Biochemist: Which residue stands out at this site?

Structural biologist: A helical tyrosine of the target, the Fe/S biogenesis protein NfuA from Planctomycetota. Both chains of our antibody Fv reach it. All structures and binding effects here come from computed models, not measurements.

Biochemist: The target is: MPTPAIDPALAHLEPHVRRVIDEFRPYILADGGDIEFLGIDARRMVRVRLKGACVGCPASFNTLQMGLERLMLAQVPSVRGVENSP

The starting Fv, numbered sequentially along each chain, is: VH: QVQLQQSGAELVKPGASVKISCKASGYTFDIFGMNWVKQRPGKGLEWIGQIDLFFGFINYNGKFKGKATLTADKSSSTAYMQFSSLTSEDSAVYFCARDEFGSINAMAYWGQGTTLTVSS VL: DIQMTQTTSSLSASLGDRVSISCRASQDIRYRLNWYQQKPDGTVKLLIHYADELQSGVPSRFSGSGFGTDYSLTITNLEQEDIATYFCQQTYHFPFTFGAGTKLEIK

What does heavy F57R/G102F do?

Structural biologist: Heavy F57 rests against target Y27, T63 and L64, and the G102 backbone hydrogen-bonds to target Q75. Predicted binding is weaker. No reliable pose emerges, so lost packing or crowding is only a guess.

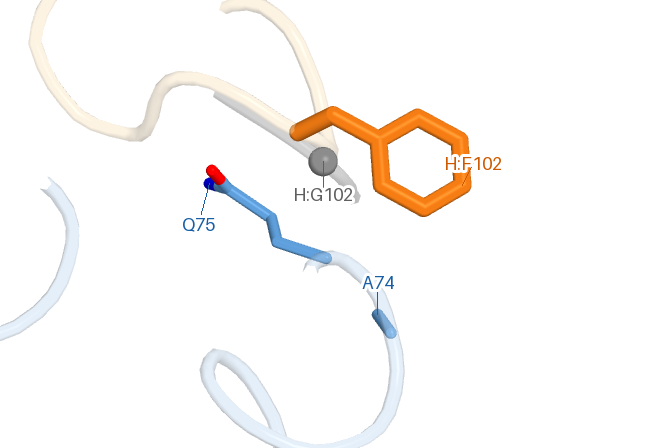
Heavy G102F near target A74 and Q75, with the old residue gray, the new orange and the target blue. Dashes in these pictures mark polar contacts in a single prediction; the text counts only contacts that most of the models share.

Biochemist: And heavy F57L with light Y50E?

Structural biologist: This changes the same phenylalanine, plus a tyrosine lying against target R19. The pair is predicted to diminish binding. Its placement is uncertain, but either ring may supply packing that its replacement cannot.

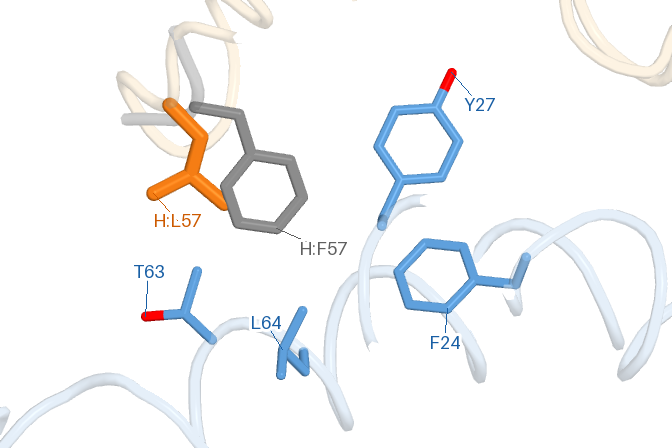
Heavy F57L overlaid on the earlier pose, with target F24, Y27, T63 and L64.

Biochemist: What about heavy I31D/F101P?

Structural biologist: The heavy I31 backbone bonds to target R70, and F101 touches target A74. This variant is inferior by the score, with no dependable structure to explain why.

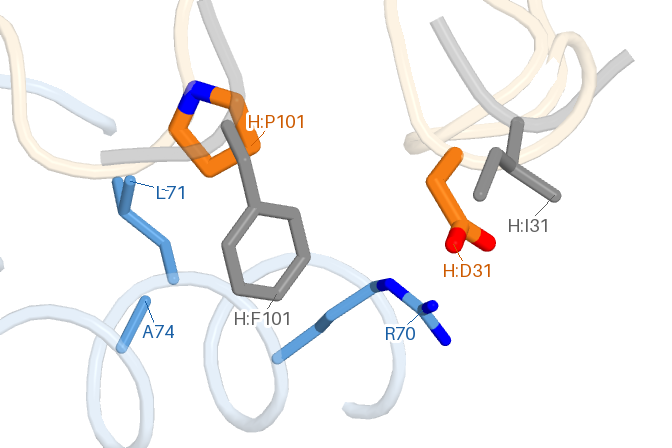
Heavy I31D/F101P with target R70, L71 and A74.

Biochemist: Heavy I104K/N105M?

Structural biologist: Heavy I104 nestles among target F24, Y27 and L71. Both heavy residues hydrogen-bond to target E23, and N105 also to Y27. The result is a predicted loss. The geometry is unresolved, though lysine plausibly dislikes that greasy patch, and methionine lacks asparagine's bonding amide.

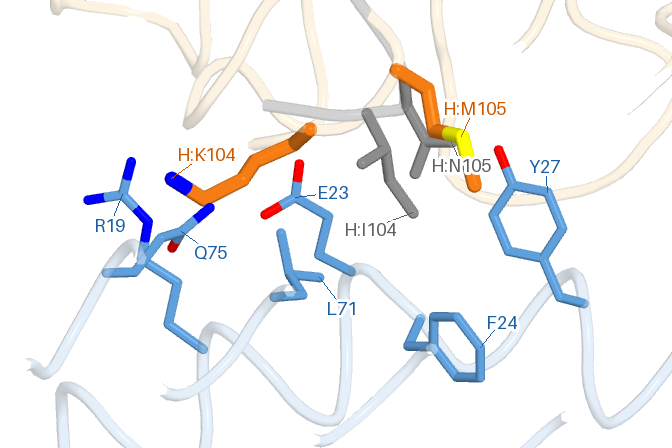
Heavy I104K/N105M overlaid on the earlier pose, near target E23, F24, Y27 and L71.

Biochemist: How does light R30N/T91D fare?

Structural biologist: Light R30 forms a salt bridge with target D22, while T91 grazes target P26. The pair is predicted to boost binding and enters the working design. N30 hydrogen-bonds to D22, and D91 stays marginal. Light R32 and F96 lose contacts, and R32 nears the like-charged target R19, so the contacts don't explain the gain.

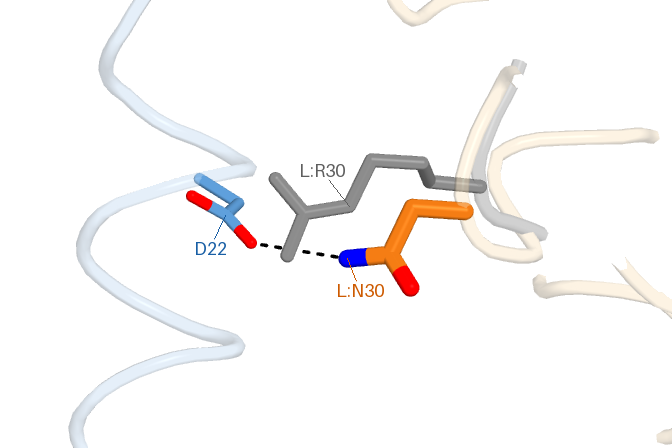
Light R30N with target D22.

Biochemist: And light Y92Q/F94I?

Structural biologist: Light Y92 skims target R25 and P26, whereas F94 covers P26, Y27 and A30. Predicted binding is far weaker than the working design's. The new contacts are unclear; I suspect the loss of F94's broad ring, but cannot separate the replacements.

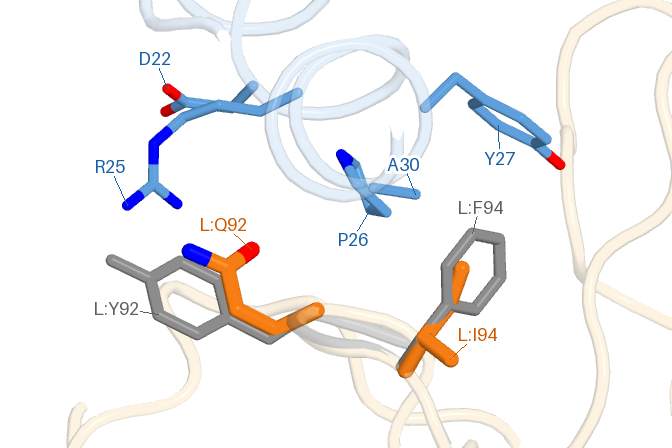
Light Y92Q/F94I overlaid on the earlier pose, near target R25, P26, Y27 and A30.

Biochemist: What happens with heavy I31D/S103N?

Structural biologist: Heavy I31 now has no consistent partner, and S103 brushes target E23 and Q75. This is a predicted gain, and both are kept. D31 meets target R70 through a salt bridge, packing and a backbone hydrogen bond; heavy F101 also reaches R70, while N103 remains peripheral. Charge pairing may help, but I31D also appears in the earlier losing pair, so context seems to matter.

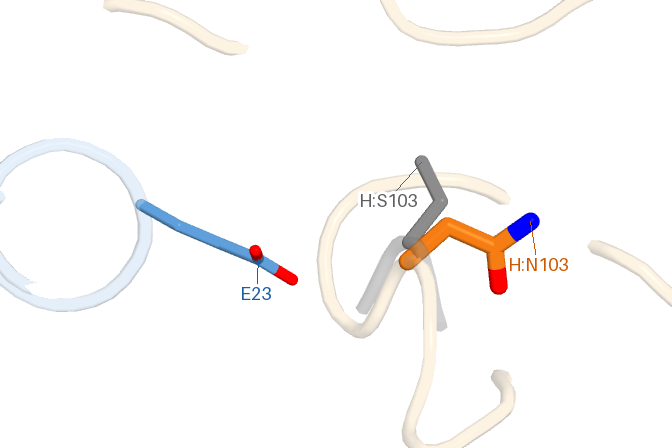
Heavy S103N with target E23.

Biochemist: Light Y92E/F96I?

Structural biologist: Light Y92 only just reaches target P26, as F96 does Y27. The variant is predicted to be severely damaging. It has no trustworthy pose, and such faint contacts hardly explain the drop. Perhaps the rings support their loop.

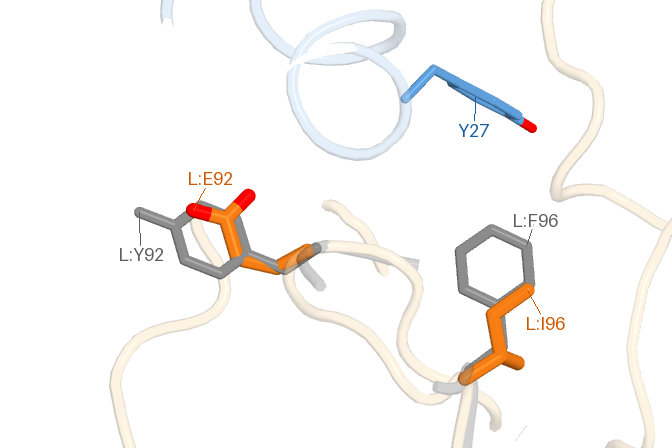
Light Y92E/F96I overlaid on the earlier pose, with target Y27.

Biochemist: What about heavy F55N/I104Y?

Structural biologist: Heavy F55 leans on target T63 and G67, and I104 on E23, Y27 and L71. The predicted loss is large. Without a settled pose, I can only infer that asparagine offers too little nonpolar surface or tyrosine is too bulky.

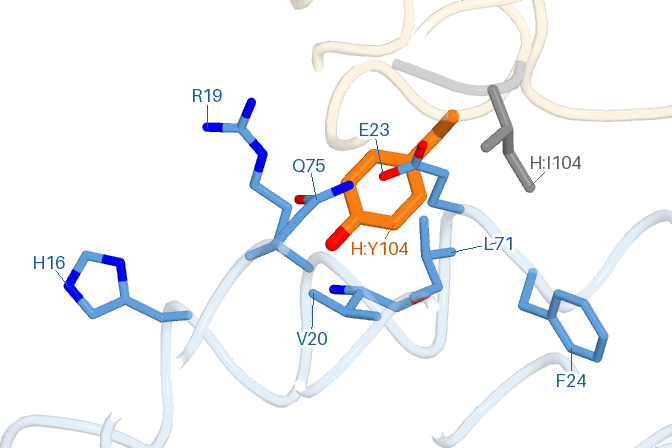
Heavy I104Y overlaid on the earlier pose, near target V20, E23, F24 and L71.

Biochemist: Heavy Q50F with light Y92T?

Structural biologist: Heavy Q50 both touches and hydrogen-bonds to target Y27; light Y92 still grazes P26. This is far inferior by the score. F50 keeps the packing without the bond, heavy N105 stops packing against Y27, and T92 stays marginal. The target tyrosine's hydroxyl probably wants a polar partner, though losing light Y92 may also cost something.

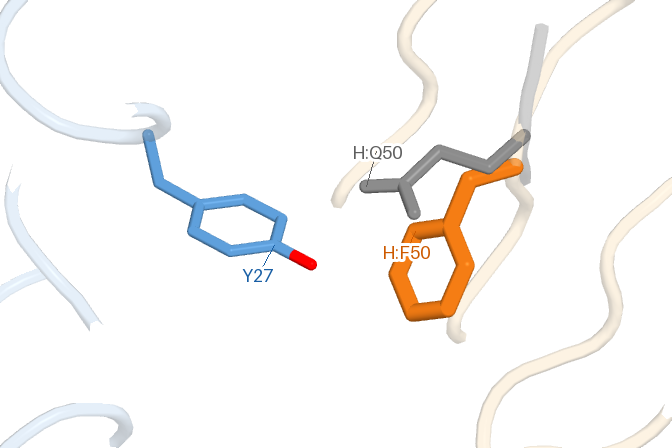
Heavy Q50F with target Y27.

Biochemist: And heavy D30E/M107L?

Structural biologist: Neither residue consistently meets the target. Predicted binding is essentially unchanged, and the working design stands. Both conservative replacements stay out of contact, although heavy F101 loses its packing against target A74.

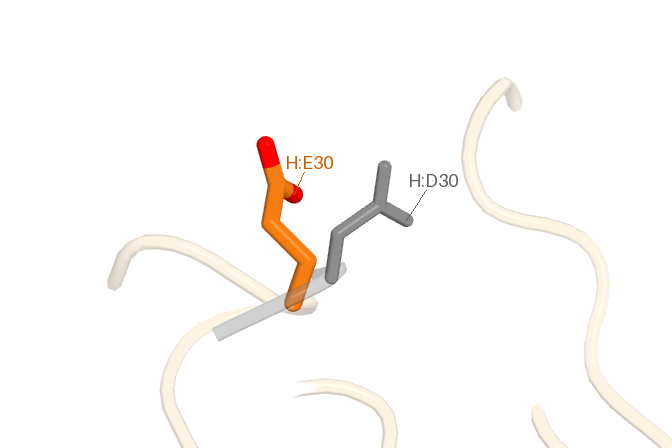
Heavy D30E, with no target residue close enough to draw.

Biochemist: What of heavy F101W with light Y92F?

Structural biologist: Heavy F101 lies against target R70 and A74, its backbone bonded to Q75, and light Y92 skims P26. The pair is predicted to be tolerated, scoring about level, and is not adopted. W101 trades A74 for L71, F92 remains peripheral, and heavy D31 loses its backbone bond to R70. Swapping one aromatic for another apparently changes little here.

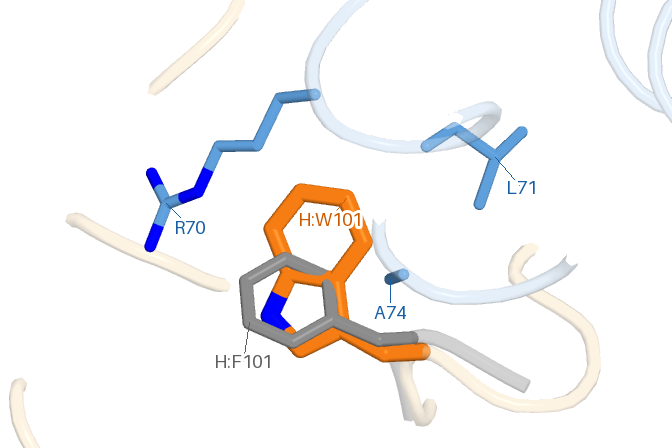
Heavy F101W with target R70, L71 and A74.

Biochemist: And heavy F101P with light F96W?

Structural biologist: Heavy F101 has those same contacts, and light F96 brushes target Y27. Predicted binding is stronger, so both join the working design. W96 settles against target P26, while P101 merely grazes Q75. The larger indole may fill space better, and proline may stiffen its loop. Neither is isolated, and F101P also belongs to an earlier losing pair.

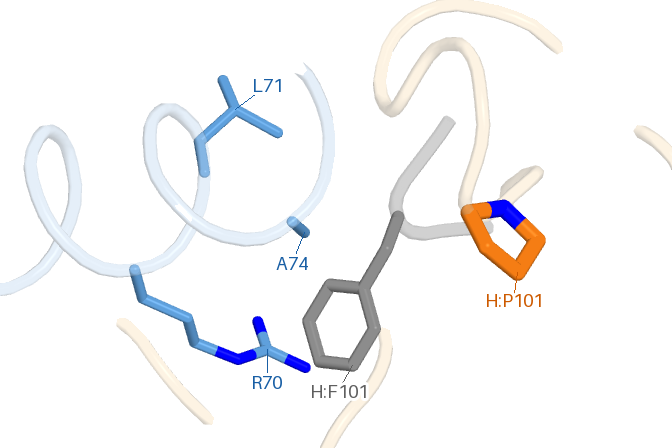
Heavy F101P with target R70, L71 and A74.

Biochemist: Heavy F55L with light R32Q?

Structural biologist: Heavy F55 now contacts target F24 and G67; light R32 lies against target E23, near the positive R19. The pair is predicted to diminish binding sharply. L55 adds target Y27, light Q32 and N30 bond to D22, and heavy F54 gains contacts with R70 and L71. Heavy I104 loses its backbone bond to E23, which may matter, but the contacts explain the drop poorly.

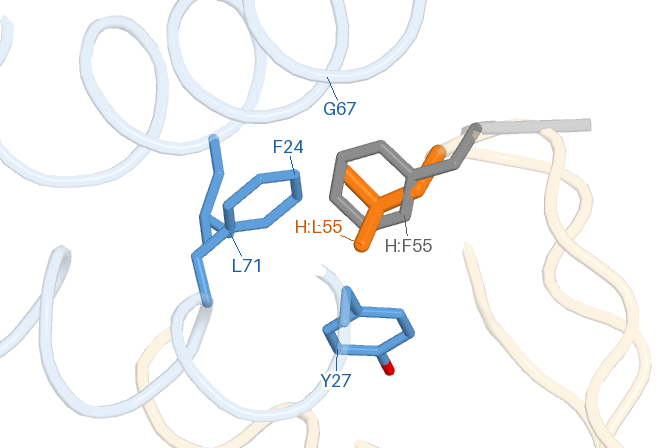
Heavy F55L, with the old binder overlaid on the new pose, near target F24, Y27, G67 and L71.

Biochemist: How about heavy D52F with light Y31K?

Structural biologist: Neither has a stable partner on the target. Predicted binding is much weaker. F52 reaches target M66, G67 and R70, K31 stays unengaged, and the antibody docks differently, which may disrupt the established interface.

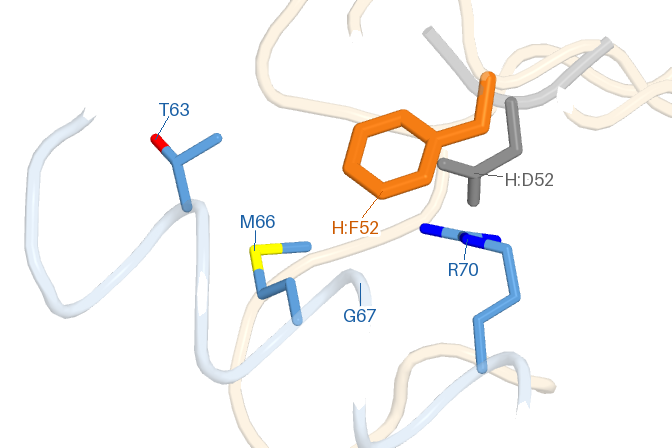
Heavy D52F, with the old binder overlaid on the new pose, near target T63, M66, G67 and R70.

Biochemist: Which design comes out best?

Structural biologist: The one carrying heavy I31D/F101P/S103N and light R30N/T91D/F96W, which is far superior to the start by the score and has a confidently modelled interface: VH: QVQLQQSGAELVKPGASVKISCKASGYTFDDFGMNWVKQRPGKGLEWIGQIDLFFGFINYNGKFKGKATLTADKSSSTAYMQFSSLTSEDSAVYFCARDEPGNINAMAYWGQGTTLTVSS VL: DIQMTQTTSSLSASLGDRVSISCRASQDINYRLNWYQQKPDGTVKLLIHYADELQSGVPSRFSGSGFGTDYSLTITNLEQEDIATYFCQQDYHFPWTFGAGTKLEIK

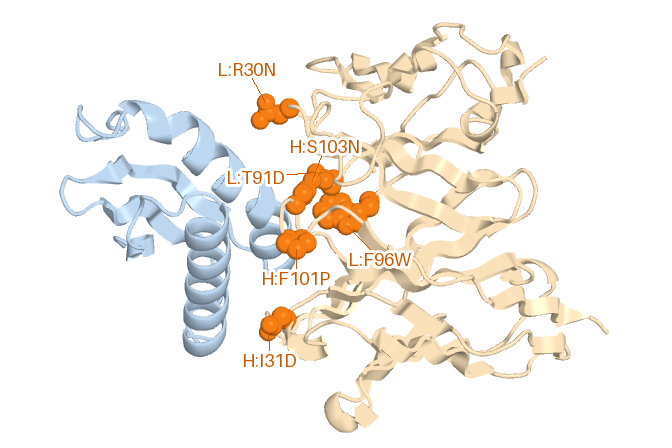
The final complex, with the target pale blue, the binder pale orange and changed side chains as orange spheres.

Biochemist: So what does this target want?

Structural biologist: The predictions favor surrounding target Y27 with hydrogen-bonding amides, heavy Q50 and N105, and nonpolar side chains, heavy I104 and light F94. Heavy I104 and N105 also bond to target E23, and the heavy G102 backbone to Q75. Aromatics cover the neighboring helical surface: heavy F54 on R70, F55 on F24 and G67, F57 on T63 and L64, and light W96 on P26. Light Y50 and the acidic E53 meet target R19.

Because replacements come in pairs, individual preferences remain inferences. Still, the predictions argue against removing rings at heavy 55 and 57 or light 92, 94 and 96, putting charge or extra bulk at heavy 104, making the polar partners of Y27 nonpolar, and adding contacts at the cost of the established pose.